# Side-chain replacements in a minibinder against a HIT domain-containing protein

The target was a HIT domain-containing protein from Alteromonadaceae.

Target sequence: MTVIGLSQIRLSHDSRYPWLILIPQINNCSELDDLSFEQQIEVLKASNILSAVLKNCFFPTKLNIAALGNMVKQLHIHHVARFEYDDAWPGPIWGRGHAIVYASDKKKALIALLRRSITNSVYATAN

Starting binder sequence: MPLTLEELSKIAINAFFWSDDPANSEVAKEYKKQYKEFKDEVKAALKEYFGADDEEVAALFALI

The predicted pose of the binder on its target:
Amino acid sequence: MTVIGLSQIRLSHDSRYPWLILIPQINNCSELDDLSFEQQIEVLKASNILSAVLKNCFFPTKLNIAALGNMVKQLHIHHVARFEYDDAWPGPIWGRGHAIVYASDKKKALIALLRRSITNSVYATAN
Amino acid sequence: MPLTLEELSKIAINAFFWSDDPANSEVAKEYKKQYKEFKDEVKAALKEYFGADDEEVAALFALI
Repeated sequence: MTVIGLSQIRLSHDSRYPWLILIPQINNCSELDDLSFEQQIEVLKASNILSAVLKNCFFPTKLNIAALGNMVKQLHIHHVARFEYDDAWPGPIWGRGHAIVYASDKKKALIALLRRSITNSVYATAN
Repeated sequence: MPLTLEELSKIAINAFFWSDDPANSEVAKEYKKQYKEFKDEVKAALKEYFGADDEEVAALFALI
């Protein structure tokens, strides 16, 4: 849905959670240590922006941040806003229940809002 | 005490996000109630807090 530094940002299709995915756009990047130290810093800066966006938009009880997943080799870091009333609380979201795909118009409207929040957060940290 | 820009934005986003989630229908009802009570303030807050334009605001409100 947008880019922050060297990383692509995507919204998960699962509407059960506010769930952003950070993907470093670096070839052959399977793990964090495949990145140079400077690239790892840029990834962390992007991760901090996603964390601020999720907190400021949704006011979650907690964030869950994980580079968990074996089906896709490319490094991708999940940022999930968690609530005491969400489907999986207090457990992890992986393998819990069935994804509920966003309606197309709902996902489009949410992406537009999240892009604005990301842009505002990037501007604030640069200044 | 009047609601802050942040509180009004929270109402709007959560009314929108949880509107179709059957597992969280009670949360959605509460945010929708607050949204209806503060509708004009919430619209203004979305524009100011997120920098949303009139089309983006209308799209969100059509889905609440």

Every structure and outcome here came from computational prediction, not laboratory measurement.

## 1. Y49E

Binder Y49, in helix 2, hydrogen-bonded to the backbone of target N56. Its glutamate mutant was predicted to associate about as readily as the baseline, the starting design, which was retained. E49 lost that bond but made one through its own backbone to target N120, perhaps an even trade.

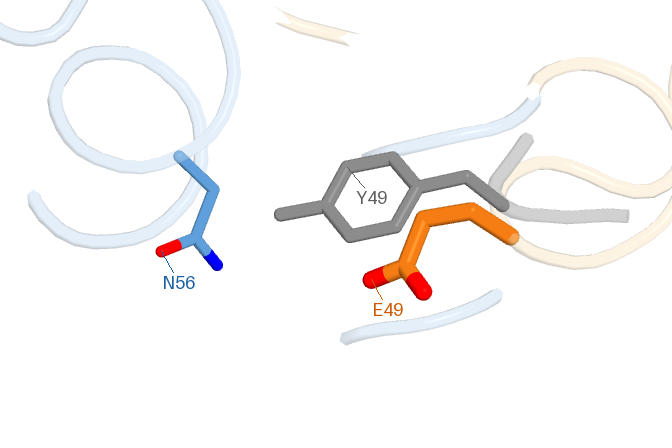
Y49E beside target N56, with the old side chain gray, the new one orange and target residues blue. Dashes in these pictures mark polar contacts in a single prediction; only those that persist from model to model count as bonds in the text.

## 2. S9V and F17Y

In binder helix 1, S9 had no steady contact, while F17 lay against target Y17, P18, F58, Y102 and L110. The mutant engaged the target more strongly in the model and became the baseline.

The new tyrosine kept that packing and added hydrogen bonds to target Y102 and the backbones of target S15 and Y17. V9 only grazed target N56 and F59. A hydroxyl finding polar partners is an attractive explanation, but neither replacement was tested alone.

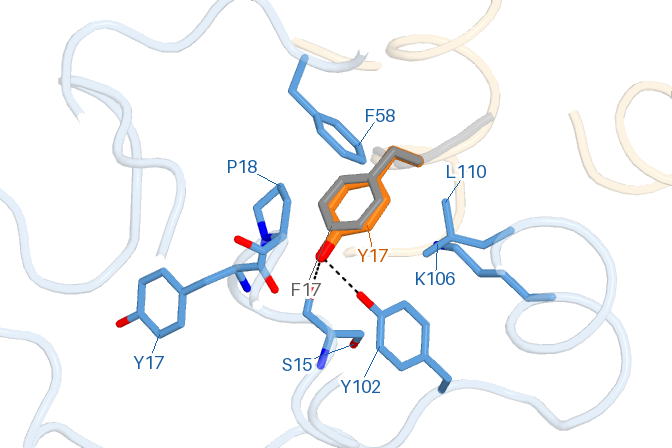
F17Y among target S15, Y17, P18, F58, Y102, K106 and L110.

## 3. F50S

Binder F50, in helix 2, rested on target C57, L113 and S117, its backbone hydrogen-bonded to N120. On this prediction, serine would make binding far weaker, and it was rejected. Only the backbone bond survived, and binder D53 lost its salt bridge to target R116. Serine was probably too small and polar to cover this largely nonpolar patch.

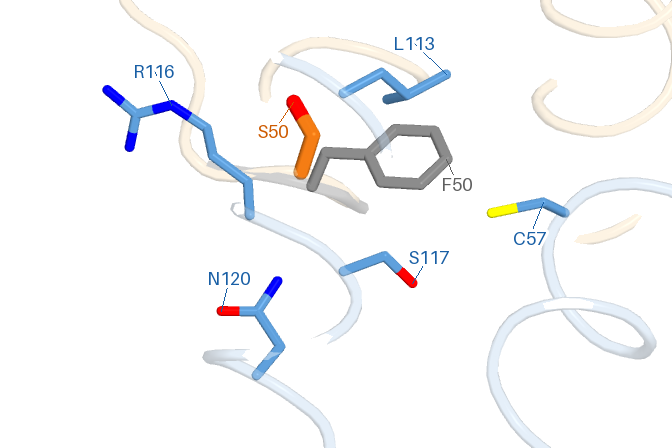
F50S with target C57, L113, R116, S117 and N120.

## 4. I13V

In the baseline, binder I13 in helix 1 touched target F58. Valine seemed to help predicted binding and was carried forward. Although smaller, it reached target C57 and L113 as well, while binder N14 gained a hydrogen bond to the backbone of target F58. Removing one carbon may have let the helix settle more snugly.

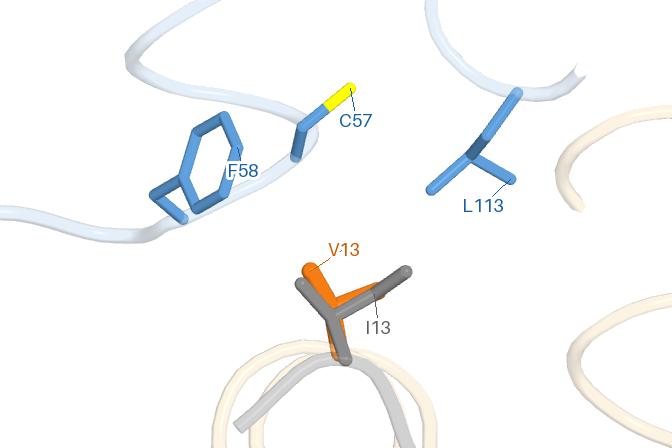
I13V against target C57, F58 and L113.

## 5. F50Y and A52L

These replacements changed binder F50, on the target's C57, L113 and S117 patch, and loop residue A52, which brushed target R116. Together they severely impaired modelled binding, so the baseline stood. L52 leaned on R116, and Y50 still covered the patch but lost the backbone bond to target N120. The pairing left the responsible replacement uncertain.

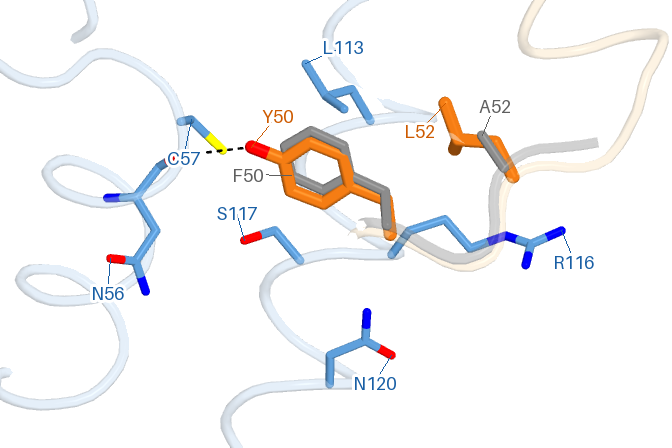
F50Y and A52L near target N56, C57, L113, R116, S117 and N120.

## 6. N14L and F50Y

Binder N14, in helix 1, hydrogen-bonded to the backbone of target F58, and F50 occupied its usual patch. The mutant's predicted hold on the target was weaker than the baseline's, and it was dropped. L14 exchanged the hydrogen bond for packing on F58, Y50 kept phenylalanine's contacts, and binder V13 left target C57. Either replacement could have disturbed the fit.

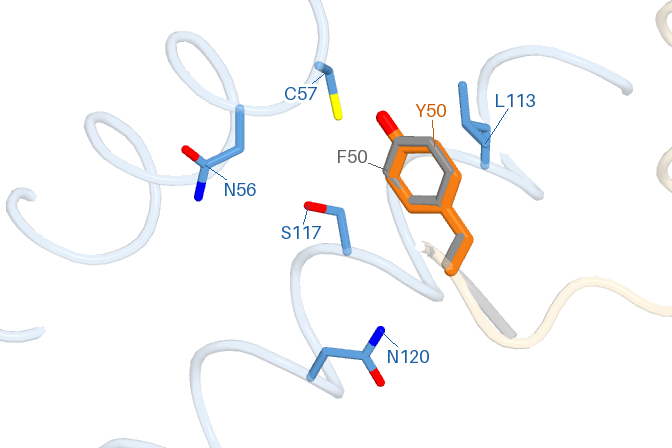
F50Y with target N56, C57, L113, S117 and N120.

## 7. Y17M and F50T

Both replaced binder residues were aromatic: Y17 packed and hydrogen-bonded around target P18 and Y102, while F50 covered target C57 and L113. The mutant was expected to associate far less readily and was discarded. The model could not place it with confidence, so no new contacts could be read. Losing both rings plausibly removed too much buried surface.

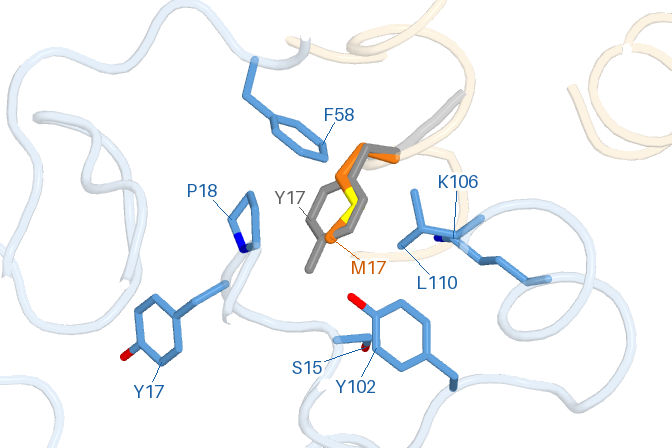
Y17M at the site formed by target S15, Y17, P18, F58, Y102, K106 and L110.

## 8. D21N and F50Y

Binder D21, in the loop after helix 1, had no stable partner, whereas F50 contacted target C57, L113 and S117. This mutant engaged the target far less strongly in the prediction and was not kept.

N21 hydrogen-bonded to the backbone of target S15, and Y50 additionally touched target R116. Binder D20 lost its salt bridge to target K106, which instead bonded to the backbones of binder F16 and S19. The recurring F50Y was a suspect, though not yet isolated.

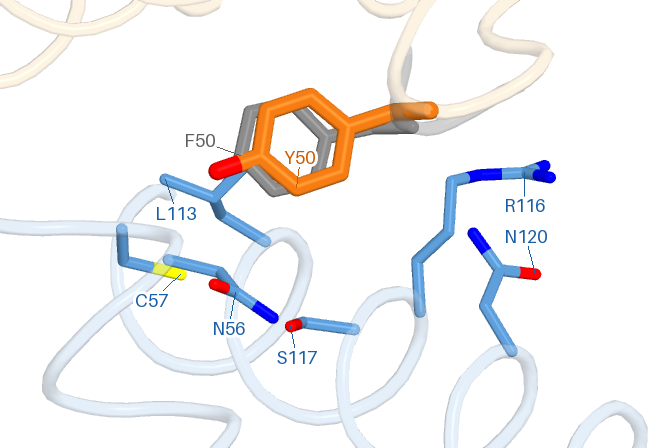
F50Y alongside target N56, C57, L113, R116, S117 and N120.

## 9. Y17D and G51W

Binder Y17 filled the site by target P18, F58 and L110, and loop residue G51 hydrogen-bonded through its backbone to target R116. The computed effect was much weaker binding, leaving the baseline in place. No reliable binding geometry emerged. Aspartate may have put charge against nonpolar surface, and tryptophan may have strained a turn suited to glycine, but the effects could not be separated.

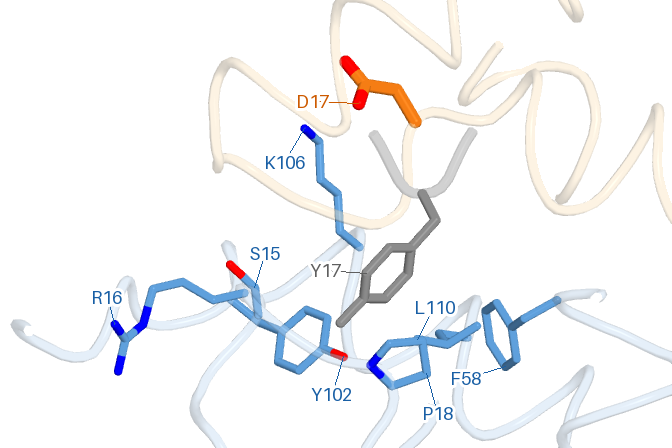
Y17D with target S15, R16, P18, F58, Y102, K106 and L110.

## 10. F50Y

Here the only change was a hydroxyl added to binder F50, the ring on target C57, L113 and S117. It seemed to hurt predicted binding badly and was rejected.

Y50 kept that packing and touched target R116, with its backbone bond moving there from N120. The bonds from binder Y49 to target N56 and from binder D53 to R116 disappeared. The hydroxyl probably fitted poorly and displaced its neighbours. Taken with the serine result, this suggested a need for a large, wholly nonpolar side chain.

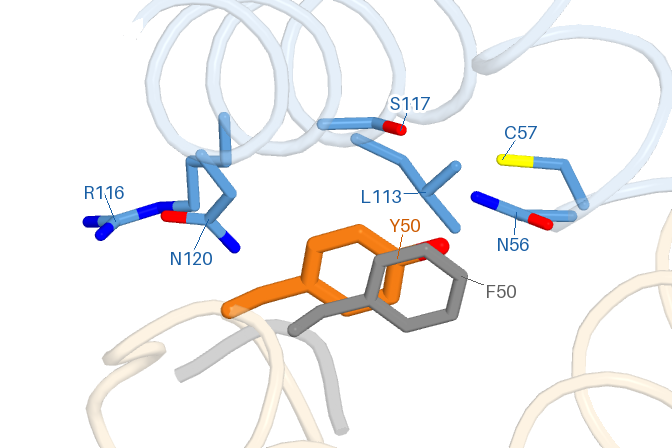
F50Y amid target N56, C57, L113, R116, S117 and N120.

## 11. V9T and F50Y

Binder V9 by now rested on target F59, and F50 remained on the C57 patch. Swapped into the baseline, the pair greatly impaired modelled binding and was set aside. The more polar T9 only skimmed target N56 and F59, and Y50 lacked the bond to target N120. Since F50Y alone was so costly, this revealed little about threonine.

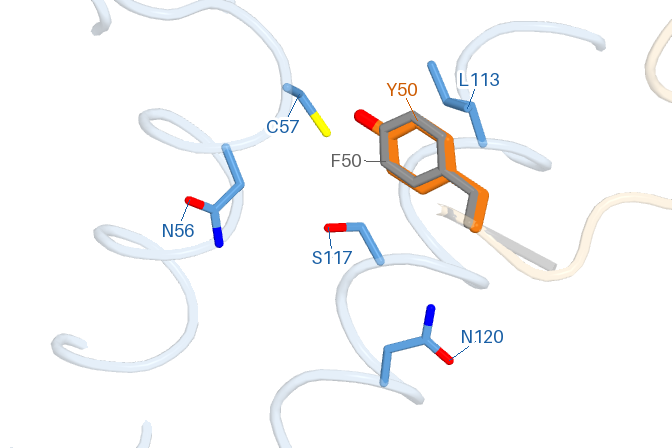
F50Y next to target N56, C57, L113, S117 and N120.

## 12. D21N and S25K

Neither binder D21, in the loop, nor S25, in helix 2, touched the target consistently. The mutant's predicted interaction was stronger, and it became the baseline.

N21 hydrogen-bonded to both the backbone and side chain of target S15, while K25 found no lasting partner. Binder A23 settled on target R16, and target K106 again exchanged its salt bridge with binder D20 for backbone bonds from binder F16 and S19. A neutral amide may have seated the loop better, though the more positive overall charge could also have contributed. Neither replacement was isolated.

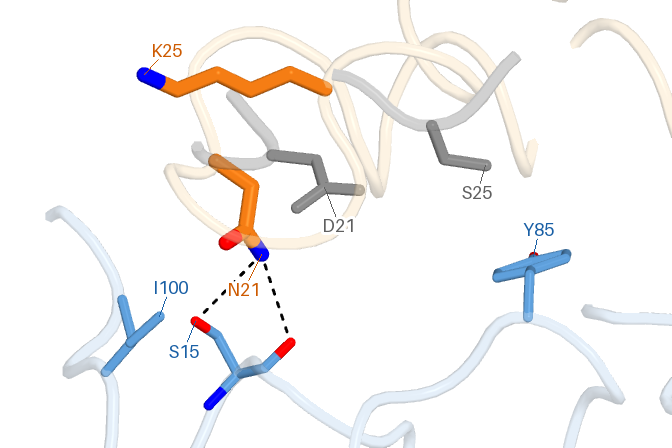
D21N and S25K near target S15, Y85 and I100.

## 13. A23E

Binder A23, in the same loop, lay against target R16. The glutamate mutant was predicted to associate less readily and was not adopted. Rather than pairing with that arginine, E23 sat near the negatively charged target D87, and binder N21 lost its bonds to target S15. Repulsion probably pushed the loop out of position.

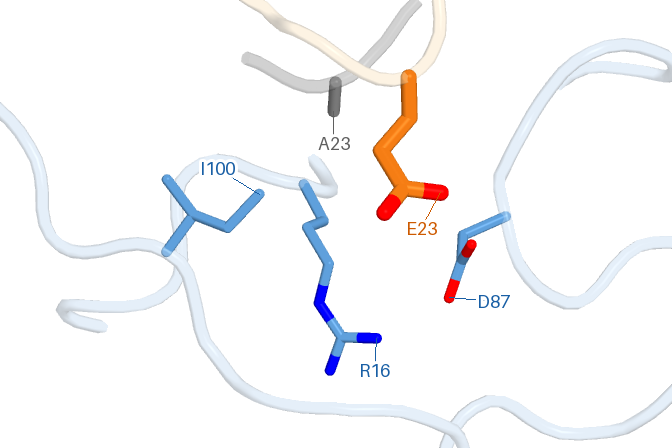
A23E with target R16, D87 and I100.

## 14. V13I and A23E

Binder V13 nestled against target C57, F58 and L113, and A23 against target R16. The mutant engaged the target far less strongly in the model, so the baseline stayed. E23 again approached target D87, I13 missed C57, and binder N14 lost its bond to F58. The drop exceeded that of A23E alone, consistent with isoleucine being too bulky here.

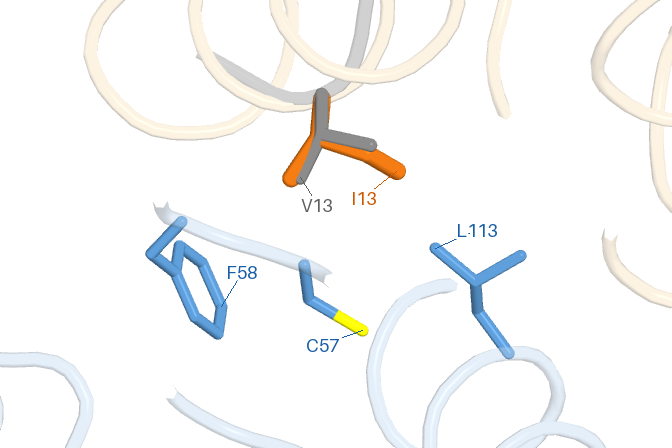
V13I beside target C57, F58 and L113.

## 15. V9L

Binder V9, early in helix 1, contacted target F59. On this prediction, leucine would weaken binding greatly, and it was rejected. L9 made only glancing contact with target C57 and F59, binder V13 left target L113, and binder Y49 shifted from target N56 to S117 and N120. The longer side chain probably disrupted how the neighbouring residues sat on the target.

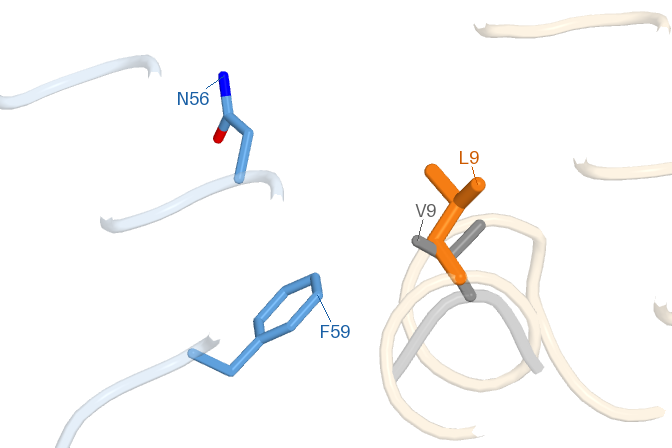
V9L near target N56 and F59.

## 16. A23E and F50Y

This mutant altered binder A23, on target R16, and F50, on target C57, L113 and S117. The combination seemed very harmful to predicted binding and was discarded. E23 pressed against the like-charged target D87, while Y50 touched target R116 and lost the N120 bond. Each replacement had been unfavourable alone, and pairing them brought no apparent rescue.

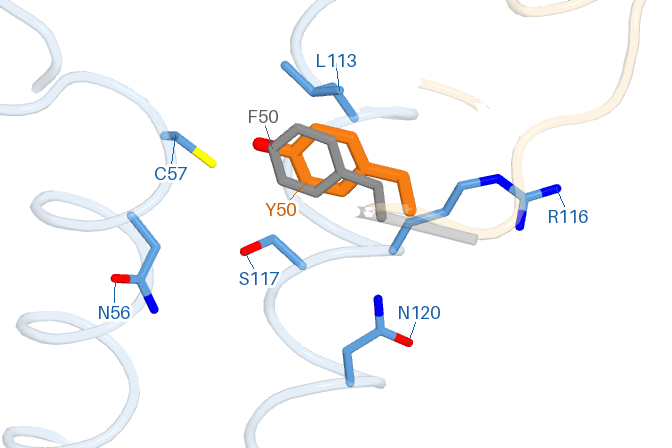
F50Y facing target N56, C57, L113, R116, S117 and N120.

## 17. V13I and F50Y

Binder V13 and F50 both touched target C57 and L113. Enlarging them together sharply impaired modelled binding, and the baseline was retained. Both kept their packing partners, but Y50 lost the N120 bond, and binder N14 and Y49 lost their hydrogen bonds to the target backbone. Crowding was plausible, although F50Y alone could account for the outcome.

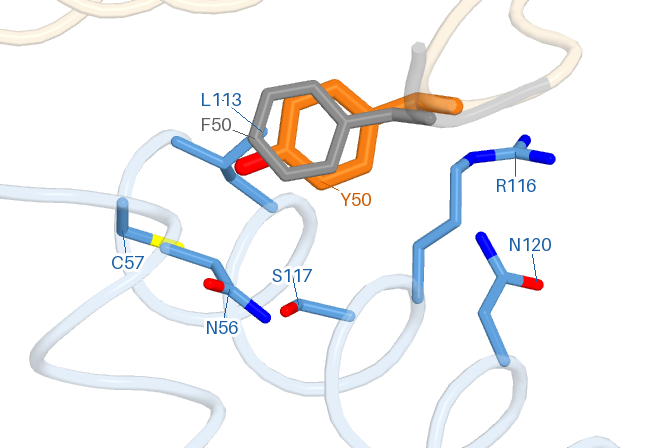
F50Y by target N56, C57, L113, R116, S117 and N120.

## What the predictions favor

The best design was mutant 12, carrying S9V, I13V, F17Y, D21N and S25K. Its interface was modelled with confidence, and its predicted binding was far stronger than the starting design's.

Final binder sequence: MPLTLEELVKIAVNAFYWSDNPANKEVAKEYKKQYKEFKDEVKAALKEYFGADDEEVAALFALI

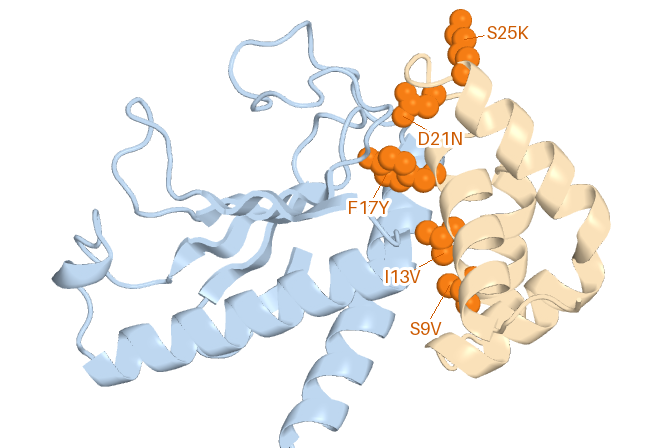
The final complex, with the target pale blue, the binder pale orange and side chains differing from the start as orange spheres.

The predictions favored a closely fitted nonpolar core: phenylalanine at binder position 50 on target C57 and L113, with compact valines at 13, against target F58, and 9, against target F59. The best design also had tyrosine at 17, combining packing with hydrogen bonds around target Y102, and asparagines at 14 and 21, bonding to target F58 and S15. Those choices were tested only in combination. Binder F16 on target K106 and L110, W18 on target F83 and Y85, and E56 paired with target R116 also supported the modelled interface but were never varied.

The predictions argued against serine or tyrosine at binder position 50, larger side chains at 9 or 13, and negative charge at 23, where a small alanine avoided conflict with target D87. They also cautioned, less directly, against removing the ring at 17.